Fitting a nanobody to a bacterial 4-carboxymuconolactone decarboxylase

A surface that mixes charged side chains, nonpolar patches and exposed backbone asks a binder to cover the nonpolar parts without stranding the polar ones. The chosen site on bacterial 4-carboxymuconolactone decarboxylase, built from helices and adjoining loops, posed this problem. All structures and binding effects described here were computed, so they are plausible estimates rather than measurements.

Target: MPIEGFEAGLKVRREVLGDEYVDRAFEGVTDFDREFQEFVTATAWGQVWTRDGLSRRDRSLLNLGMLAALGKSTELATHIRAGLGNGVTPDEISEVFRQVFIYCGAPAARAARRIAKQVLRDQGVDA

Starting nanobody: DVQLVESGGGLVQPGGSLRLSCAASESISSINALAWYRQGPGEQRELVAVIGDDGRTWYADSVKGRFTISRDNAKNMVYLLMSNLRPEDTAVYYCNRFAFNPWGQGTQVTVSS

Co-folded model of the target and the binder:
């Protein structure tokens, strides 16, 4: 039985992260993490990303800064790609990391730039 | 589910202009970012230009100032106006949702003297 907000959350998750990514994420689900994945989809995607107080583009920019500062490399790579699909440009990604440098320090910004460089190259950007 | 079909390619002389078109099978008004890519012979696919649903654009340095991307949501069309074309612009050009999903057949642009 899906929890409240799951179907709305799944729709937004697919729109932000892409159908292929979400399909792969659910293919890997087992009894160990099914309830967690359903809860994340229903809450993060169904109850936060669905809100109109910030655009999906602005939420992506905010996520990039937070994930870079926290050093969450896998999630940062995912959300750089998602941000591009939400209309965040390569130049704006560089601006986010300038902000991270000033407020969170050079090591965090450098690590984030390295991750972004690879994601951008995968998308055909000369980075 | 949205299919994007490229057209408008052809043979053009250096310094010439060409407008590529991308027709969508469904409404593009909800698509946040649309892009043109290109792939030259033996080369990796390169992102050329992006346009967001709010009209913001981005261009690769190699084409900045010469190419203009636009979208017409009412007609479900994306365009790439290419000016001052050079031989190095020779490639198959592809239209796609930015950062997503598989490619159409593309449209060939050949710039030769």
């Amino acid at each position: 039985m899906p929890i409240e907000g799951f179907e709305a959350g799944l729709k937004v998750r697919r729109e932000v992260l892409g159908d292929e990514y979400v399909d792969r994420a659910f293919e890997g689900v087992t009894d160990f993490d099914r309830e967690f994945q359903e809860f994340v989809t229903a809450t993060a995607w169904g109850q936060v990303w669905t809100r109109d107080g910030l655009s999906r583009r602005d939420r992506s920019l905010l996520n990039l800064g937070m994930l870079a500062a926290l050093g969450k490399s896998t999630e940062l790579a995912t959300h750089i790609r998602a941000g591009l699909g939400n209309g965040v440009t390569p130049d704006e990604i560089s601006e986010v990391f300038r902000q991270v440098f000033i407020y969170c320090g050079a090591p965090a910004a450098r690590a984030a730039r390295r991750i972004a460089k690879q994601v951008l190259r995968d998308q055909g950007v000369d980075a | 589910d949205v299919q994007l079909v490229e057209s408008g390619g052809g043979l053009v002389q250096p310094g010439g202009s060409l407008r590529l078109s991308c027709a969508a099978s469904e409404s593009i008004s909800s698509i946040n970012a649309l892009a043109w890519y290109r792939q030259g012979p033996g080369e990796q696919r390169e992102l050329v230009a992006v346009i967001g649903d709010d009209g913001r654009t981005w261009y690769a340095d190699s084409v900045k100032g010469r190419f203009t991307i636009s979208r017409d949501n009412a007609k479900n069309m994306v365009y790439l106006l290419m000016s001052n074309l050079r031989p190095e612009d020779t490639a198959v050009y592809y239209c796609n949702r930015f950062a997503f999903n598989p490619w159409g057949q593309g449209t060939q642009v050949t710039v030769s003297s």

Residues are numbered sequentially along each chain, without an antibody numbering scheme. Each round edited the incumbent, the best design up to that point.

Round 1. With F to G at position 98, the binder was predicted to track the incumbent closely, and the edit was dropped. In CDR3, F98 had rested against target L84, whereas glycine made no lasting contact. The ring apparently contributed little overall.

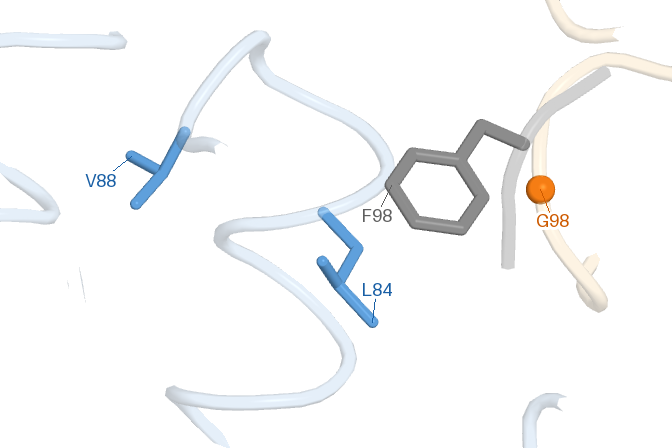
F to G at position 98 near target L84 and V88, with old side chains gray, new ones orange and target residues blue. These views use one predicted model apiece and draw its polar contacts as dashes; only those that persist from model to model count as bonds in the text.

Round 2. The variant with N to R at position 32 and R to L at position 56 was set against the incumbent, and its predicted binding was far inferior. Binder N32, in CDR1, had hydrogen-bonded to target N86. Binder R56, in CDR2, had formed a salt bridge with target E92 while lying against the like-charged R57. The variant could not be placed reliably, and neither edit could be blamed alone.

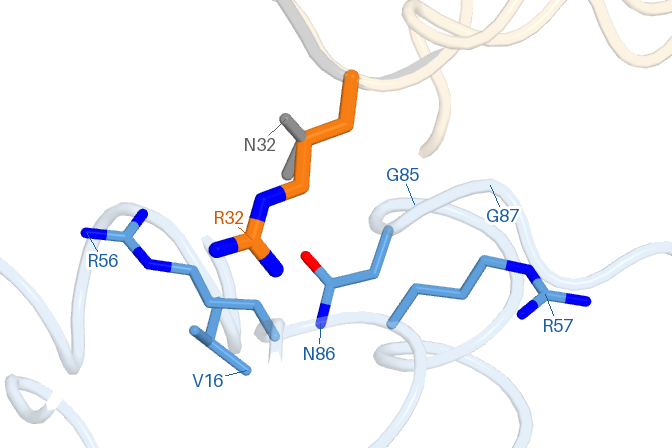
N to R at position 32, laid onto the earlier pose, near target R56, R57 and N86.

Round 3. The sequence containing A to Y at position 33 was predicted to bind far more loosely. In CDR1, A33 had only grazed target L84, G85 and G87. No dependable complex emerged with tyrosine, whose ring probably lacked room so near the target backbone.

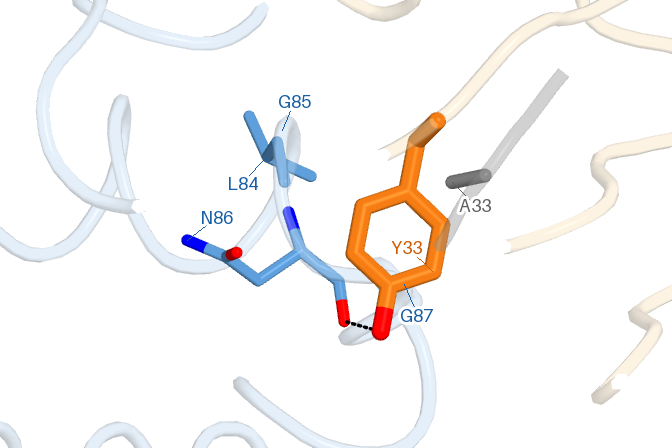
A to Y at position 33 beside target L84 through G87.

Round 4. Under W to H at position 58, predicted affinity went down sharply, and the binder's placement became uncertain. In CDR2, W58 had spread across target T89, P90, D91 and V125. Histidine, smaller and more polar, presumably could not cover that patch.

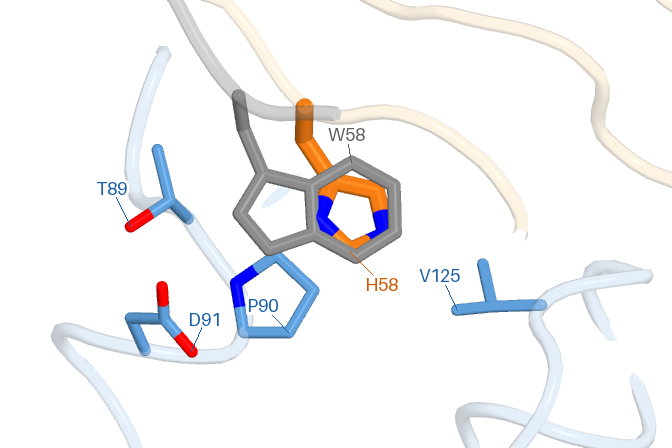
W to H at position 58 with target T89, P90, D91 and V125.

Round 5. Incorporating N to D at position 101 reduced predicted affinity and left no trustworthy arrangement. Binder N101, in CDR3, had held no stable contact, so lost contacts did not explain the result. Repulsion from nearby target E20 was one possibility.

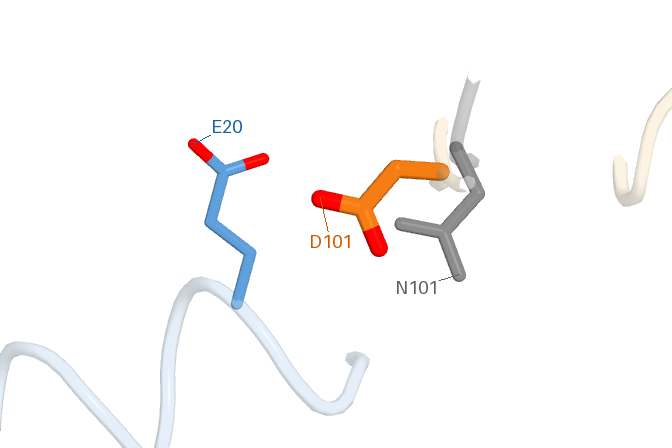
N to D at position 101 near target E20.

Round 6. For N to A at position 32 together with F to G at position 98, the computed consequence for complex formation was a gain, and this variant became the incumbent. Binder A32 gave up the hydrogen bond to target N86 but still lay against it, while G98 left L84 and brushed G85 and Q123. Binder F100 gained contact with target A82, and W58 lost V125. Since the glycine alone had been neutral, the alanine probably helped, perhaps by allowing a closer fit, although the edits may have cooperated.

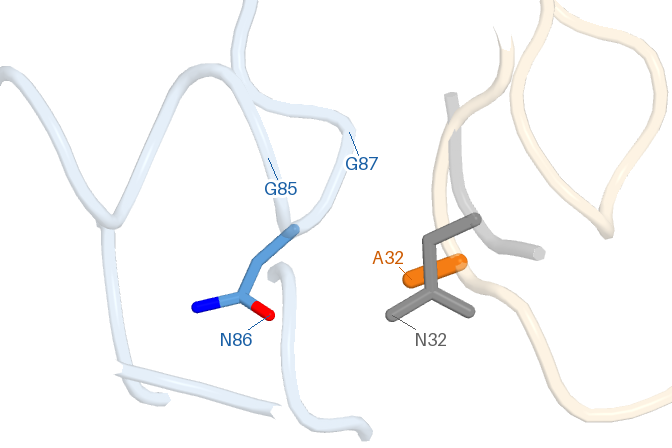
N to A at position 32 beside target G85, N86 and G87.

Round 7. With G to N at position 98, predicted binding stayed level with the incumbent, which was retained. Asparagine skimmed target E15 and G85, while binder A33 lost contact with G85 and F100 with A82. Three quite different residues had now proved tolerable at position 98.

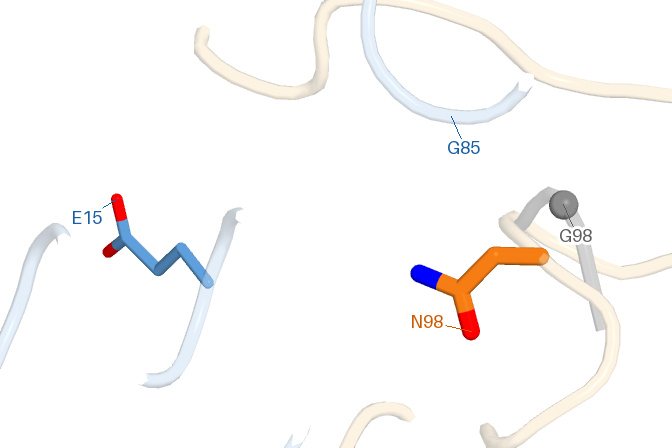
G to N at position 98 near target E15 and G85.

Round 8. The variant with F to M at position 100 was inferior to the incumbent in modelled binding. In CDR3, F100 had nestled among target L17, G18, R81, A82 and G85, but methionine kept only G18. A new hydrogen bond from binder N101 to target E20 did not compensate. The slender, flexible chain apparently filled this space poorly.

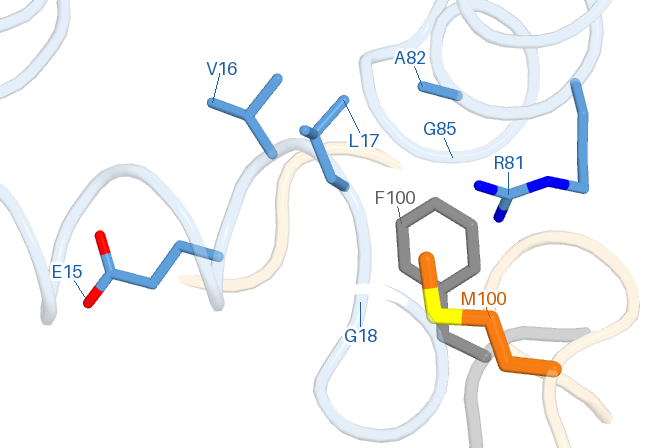
F to M at position 100 among target L17, G18, R81, A82 and G85.

Round 9. The sequence containing W to F at position 58 and F to R at position 100 was predicted to bind more loosely. Binder F58 retained only target T89, and R100 traded the ring's packing for a hydrogen bond to the backbone of target V16. The binder shifted, and its framework L47 lost both target V125 and a backbone hydrogen bond to G124. New framework contacts with V125 and D126 did not make up the loss, to which either edit could have contributed.

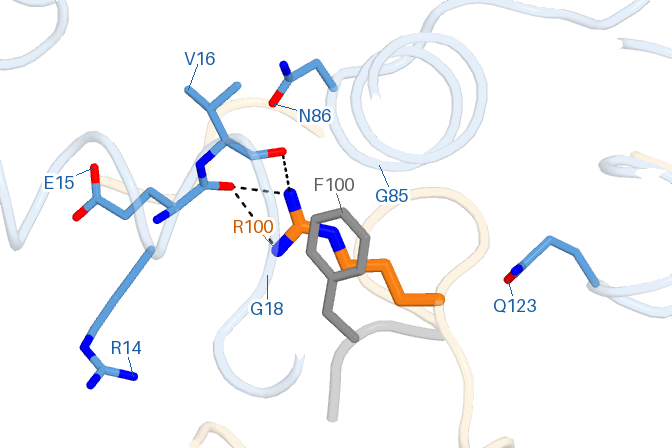
F to R at position 100 near target V16, G18 and G85.

Round 10. Under D to Y at position 54, predicted affinity went down. In CDR2, D54 had lightly touched target R57. Tyrosine found no lasting partner, and binder R56 stopped packing against R57. The aspartate may have eased the meeting of these positive side chains.

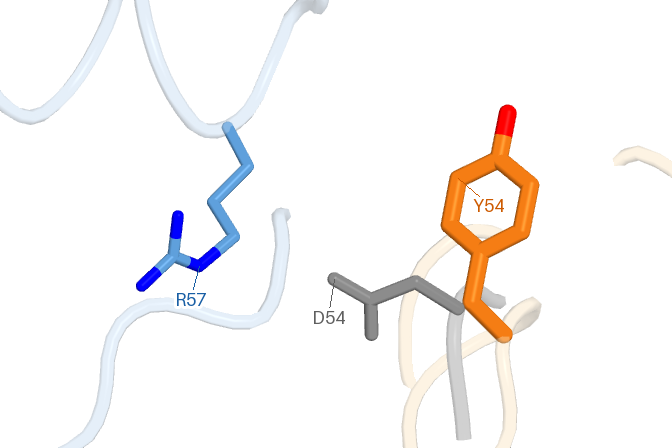
D to Y at position 54 near target R57.

Round 11. Incorporating A to E at position 32 reduced predicted affinity. Yet glutamate kept the contact with target N86 and added a salt bridge to target R56, while binder W58 regained V125. The contacts did not explain the loss, though stripping water from the carboxylate may have cost more than the bridge returned.

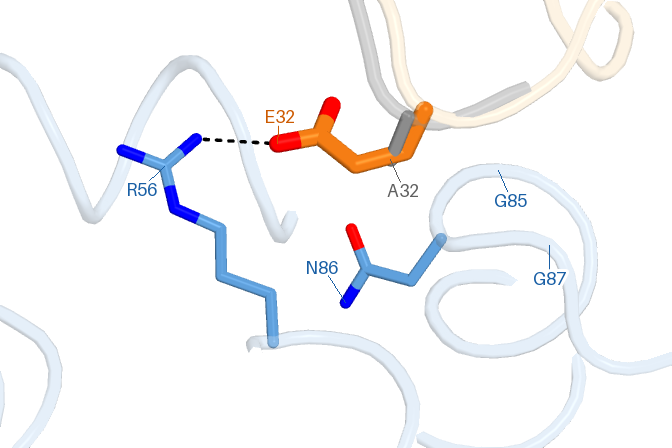
A to E at position 32 with target R56 and N86.

Round 12. For W to M at position 58, the computed consequence was a loss of binding. Methionine touched target T89 and E92 but abandoned P90 and D91. The binder shifted again: its A33 left target G85, and its L47 released G124 and V125 to other framework residues. The broad tryptophan ring seemed to set the binder's orientation.

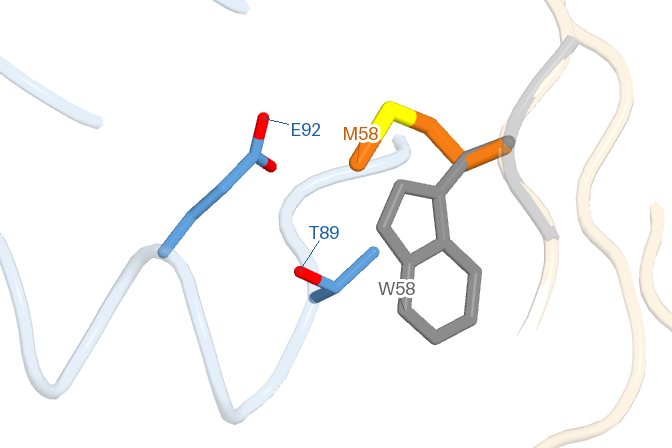
W to M at position 58 near target T89 and E92, with the old binder laid onto the new pose.

Round 13. With A to I at position 33 and R to W at position 56, the binder was predicted to underperform the incumbent by a wide margin and had no reliable placement. Isoleucine added bulk where binder A33 met target G85, and tryptophan could not form the salt bridge to target E92. This round could not separate the effects.

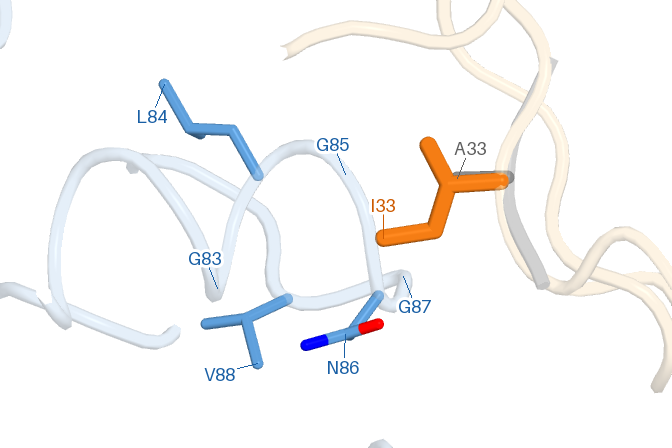
A to I at position 33, laid onto the earlier pose, beside target G83 through V88.

Round 14. The variant with D to R at position 54 was far inferior in predicted binding, with no convincing complex. It replaced a negative charge with a positive one near target R57, already close to binder R56. Repulsion would explain why this fared worse than neutral tyrosine.

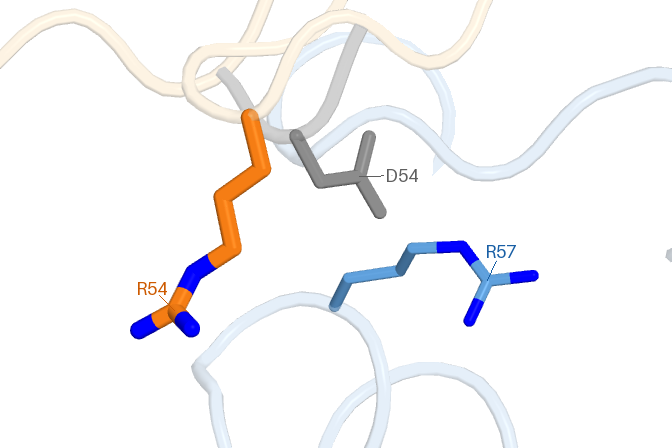
D to R at position 54 near target R57.

Round 15. The sequence containing A to I at position 33 alone was predicted to bind far more loosely, and its position on the target was unresolved. Isoleucine by itself thus sufficed for a loss like that in round 13, probably because its branched side chain crowded target G85.

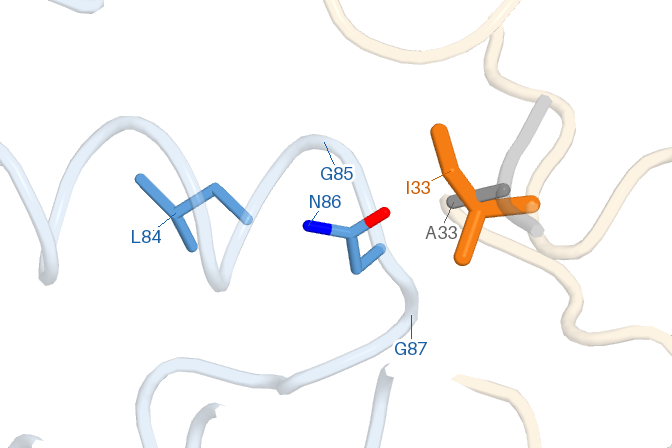
A to I at position 33 beside target L84 through G87.

Round 16. Under R to A at position 56 and F to Y at position 100, predicted affinity fell steeply, leaving no credible arrangement. Alanine removed the charge that paired with target E92, and tyrosine added a hydroxyl to the ring lying among target L17, G18 and A82. Either might have been responsible.

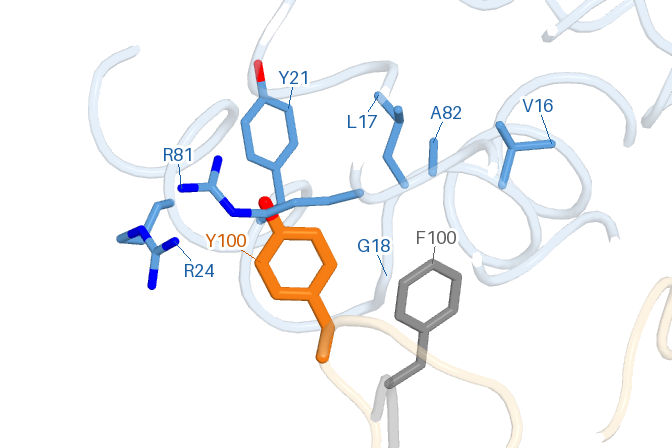
F to Y at position 100 near target L17, G18, R81 and A82.

Round 17. Incorporating F to L at position 100 boosted predicted affinity, giving a new incumbent. Leucine gave up target R81 but kept L17, G18, A82 and G85. Its compact, branched shape plausibly fitted more snugly than the flat ring, while holding contacts that methionine had lost.

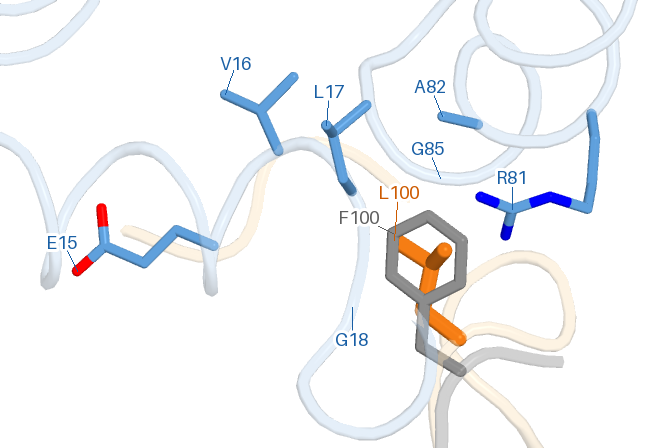
F to L at position 100 among target L17, G18, A82 and G85.

Round 18. For A to Y at position 33, now in the leucine-bearing incumbent, the computed consequence was a large loss of binding. As in round 3, the binder could not be placed with confidence. The intervening edits had apparently opened no room beside target G85.

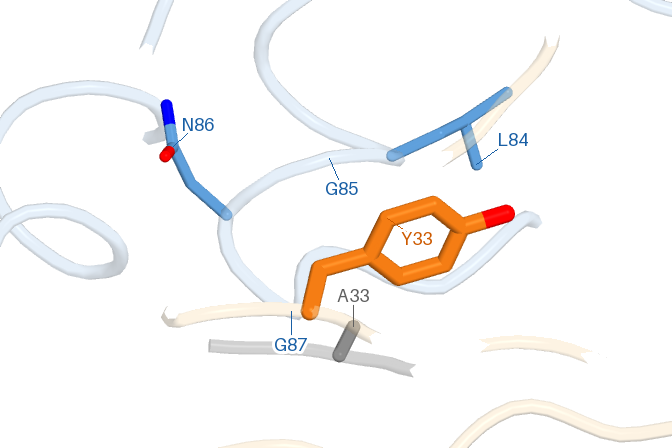
A to Y at position 33 next to target G85 and its neighbors.

Round 19. With A to G at position 33, the binder was predicted to outbind the incumbent and replaced it. Where alanine had rested against target G85, glycine formed a backbone-to-backbone hydrogen bond with it. Binder R97 also gained contact with target E15. Removing the methyl group probably let the main chains approach, consistent with the losses under tyrosine and isoleucine.

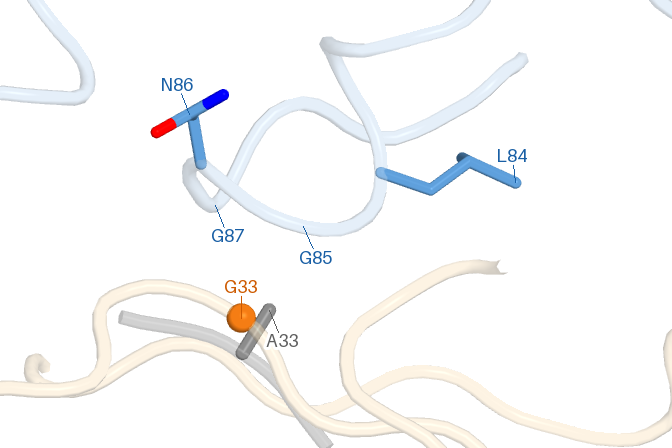
A to G at position 33 beside target L84, G85, N86 and G87.

The round 19 design was the best overall, carrying A32, G33, G98 and L100. Its predicted binding far exceeded that of the starting nanobody, and its interface was modelled with confidence.

Final nanobody: DVQLVESGGGLVQPGGSLRLSCAASESISSIAGLAWYRQGPGEQRELVAVIGDDGRTWYADSVKGRFTISRDNAKNMVYLLMSNLRPEDTAVYYCNRGALNPWGQGTQVTVSS

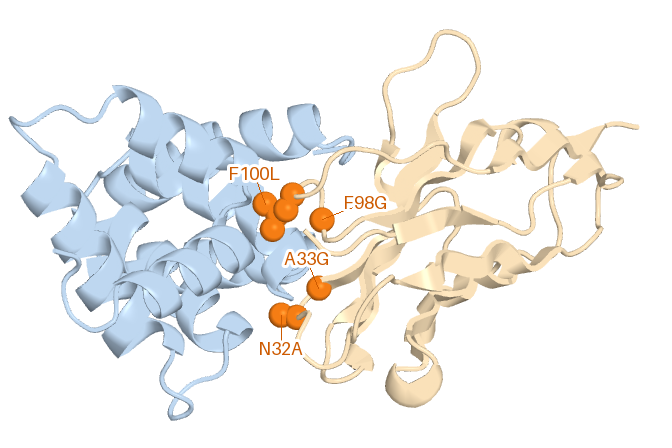
The final complex, with the target pale blue, the binder pale orange and side chains that differ from the start as orange spheres.

The predictions favored small CDR1 residues against this target: alanine at binder position 32 beside target N86, and glycine at 33 to pair with the backbone of G85. They favored leucine at 100, between target L17 and A82, and tryptophan at 58, across T89 to D91. Near target R57 and E92 they favored keeping binder D54 and R56, although R56 was never edited alone. Binder L47 and R97 hydrogen-bonded to the target backbone but went untested, and position 98 was permissive. The predictions argued against bulk at 33, glutamate at 32, positive charge at 54, smaller residues at 58, methionine at 100 and aspartate at 101.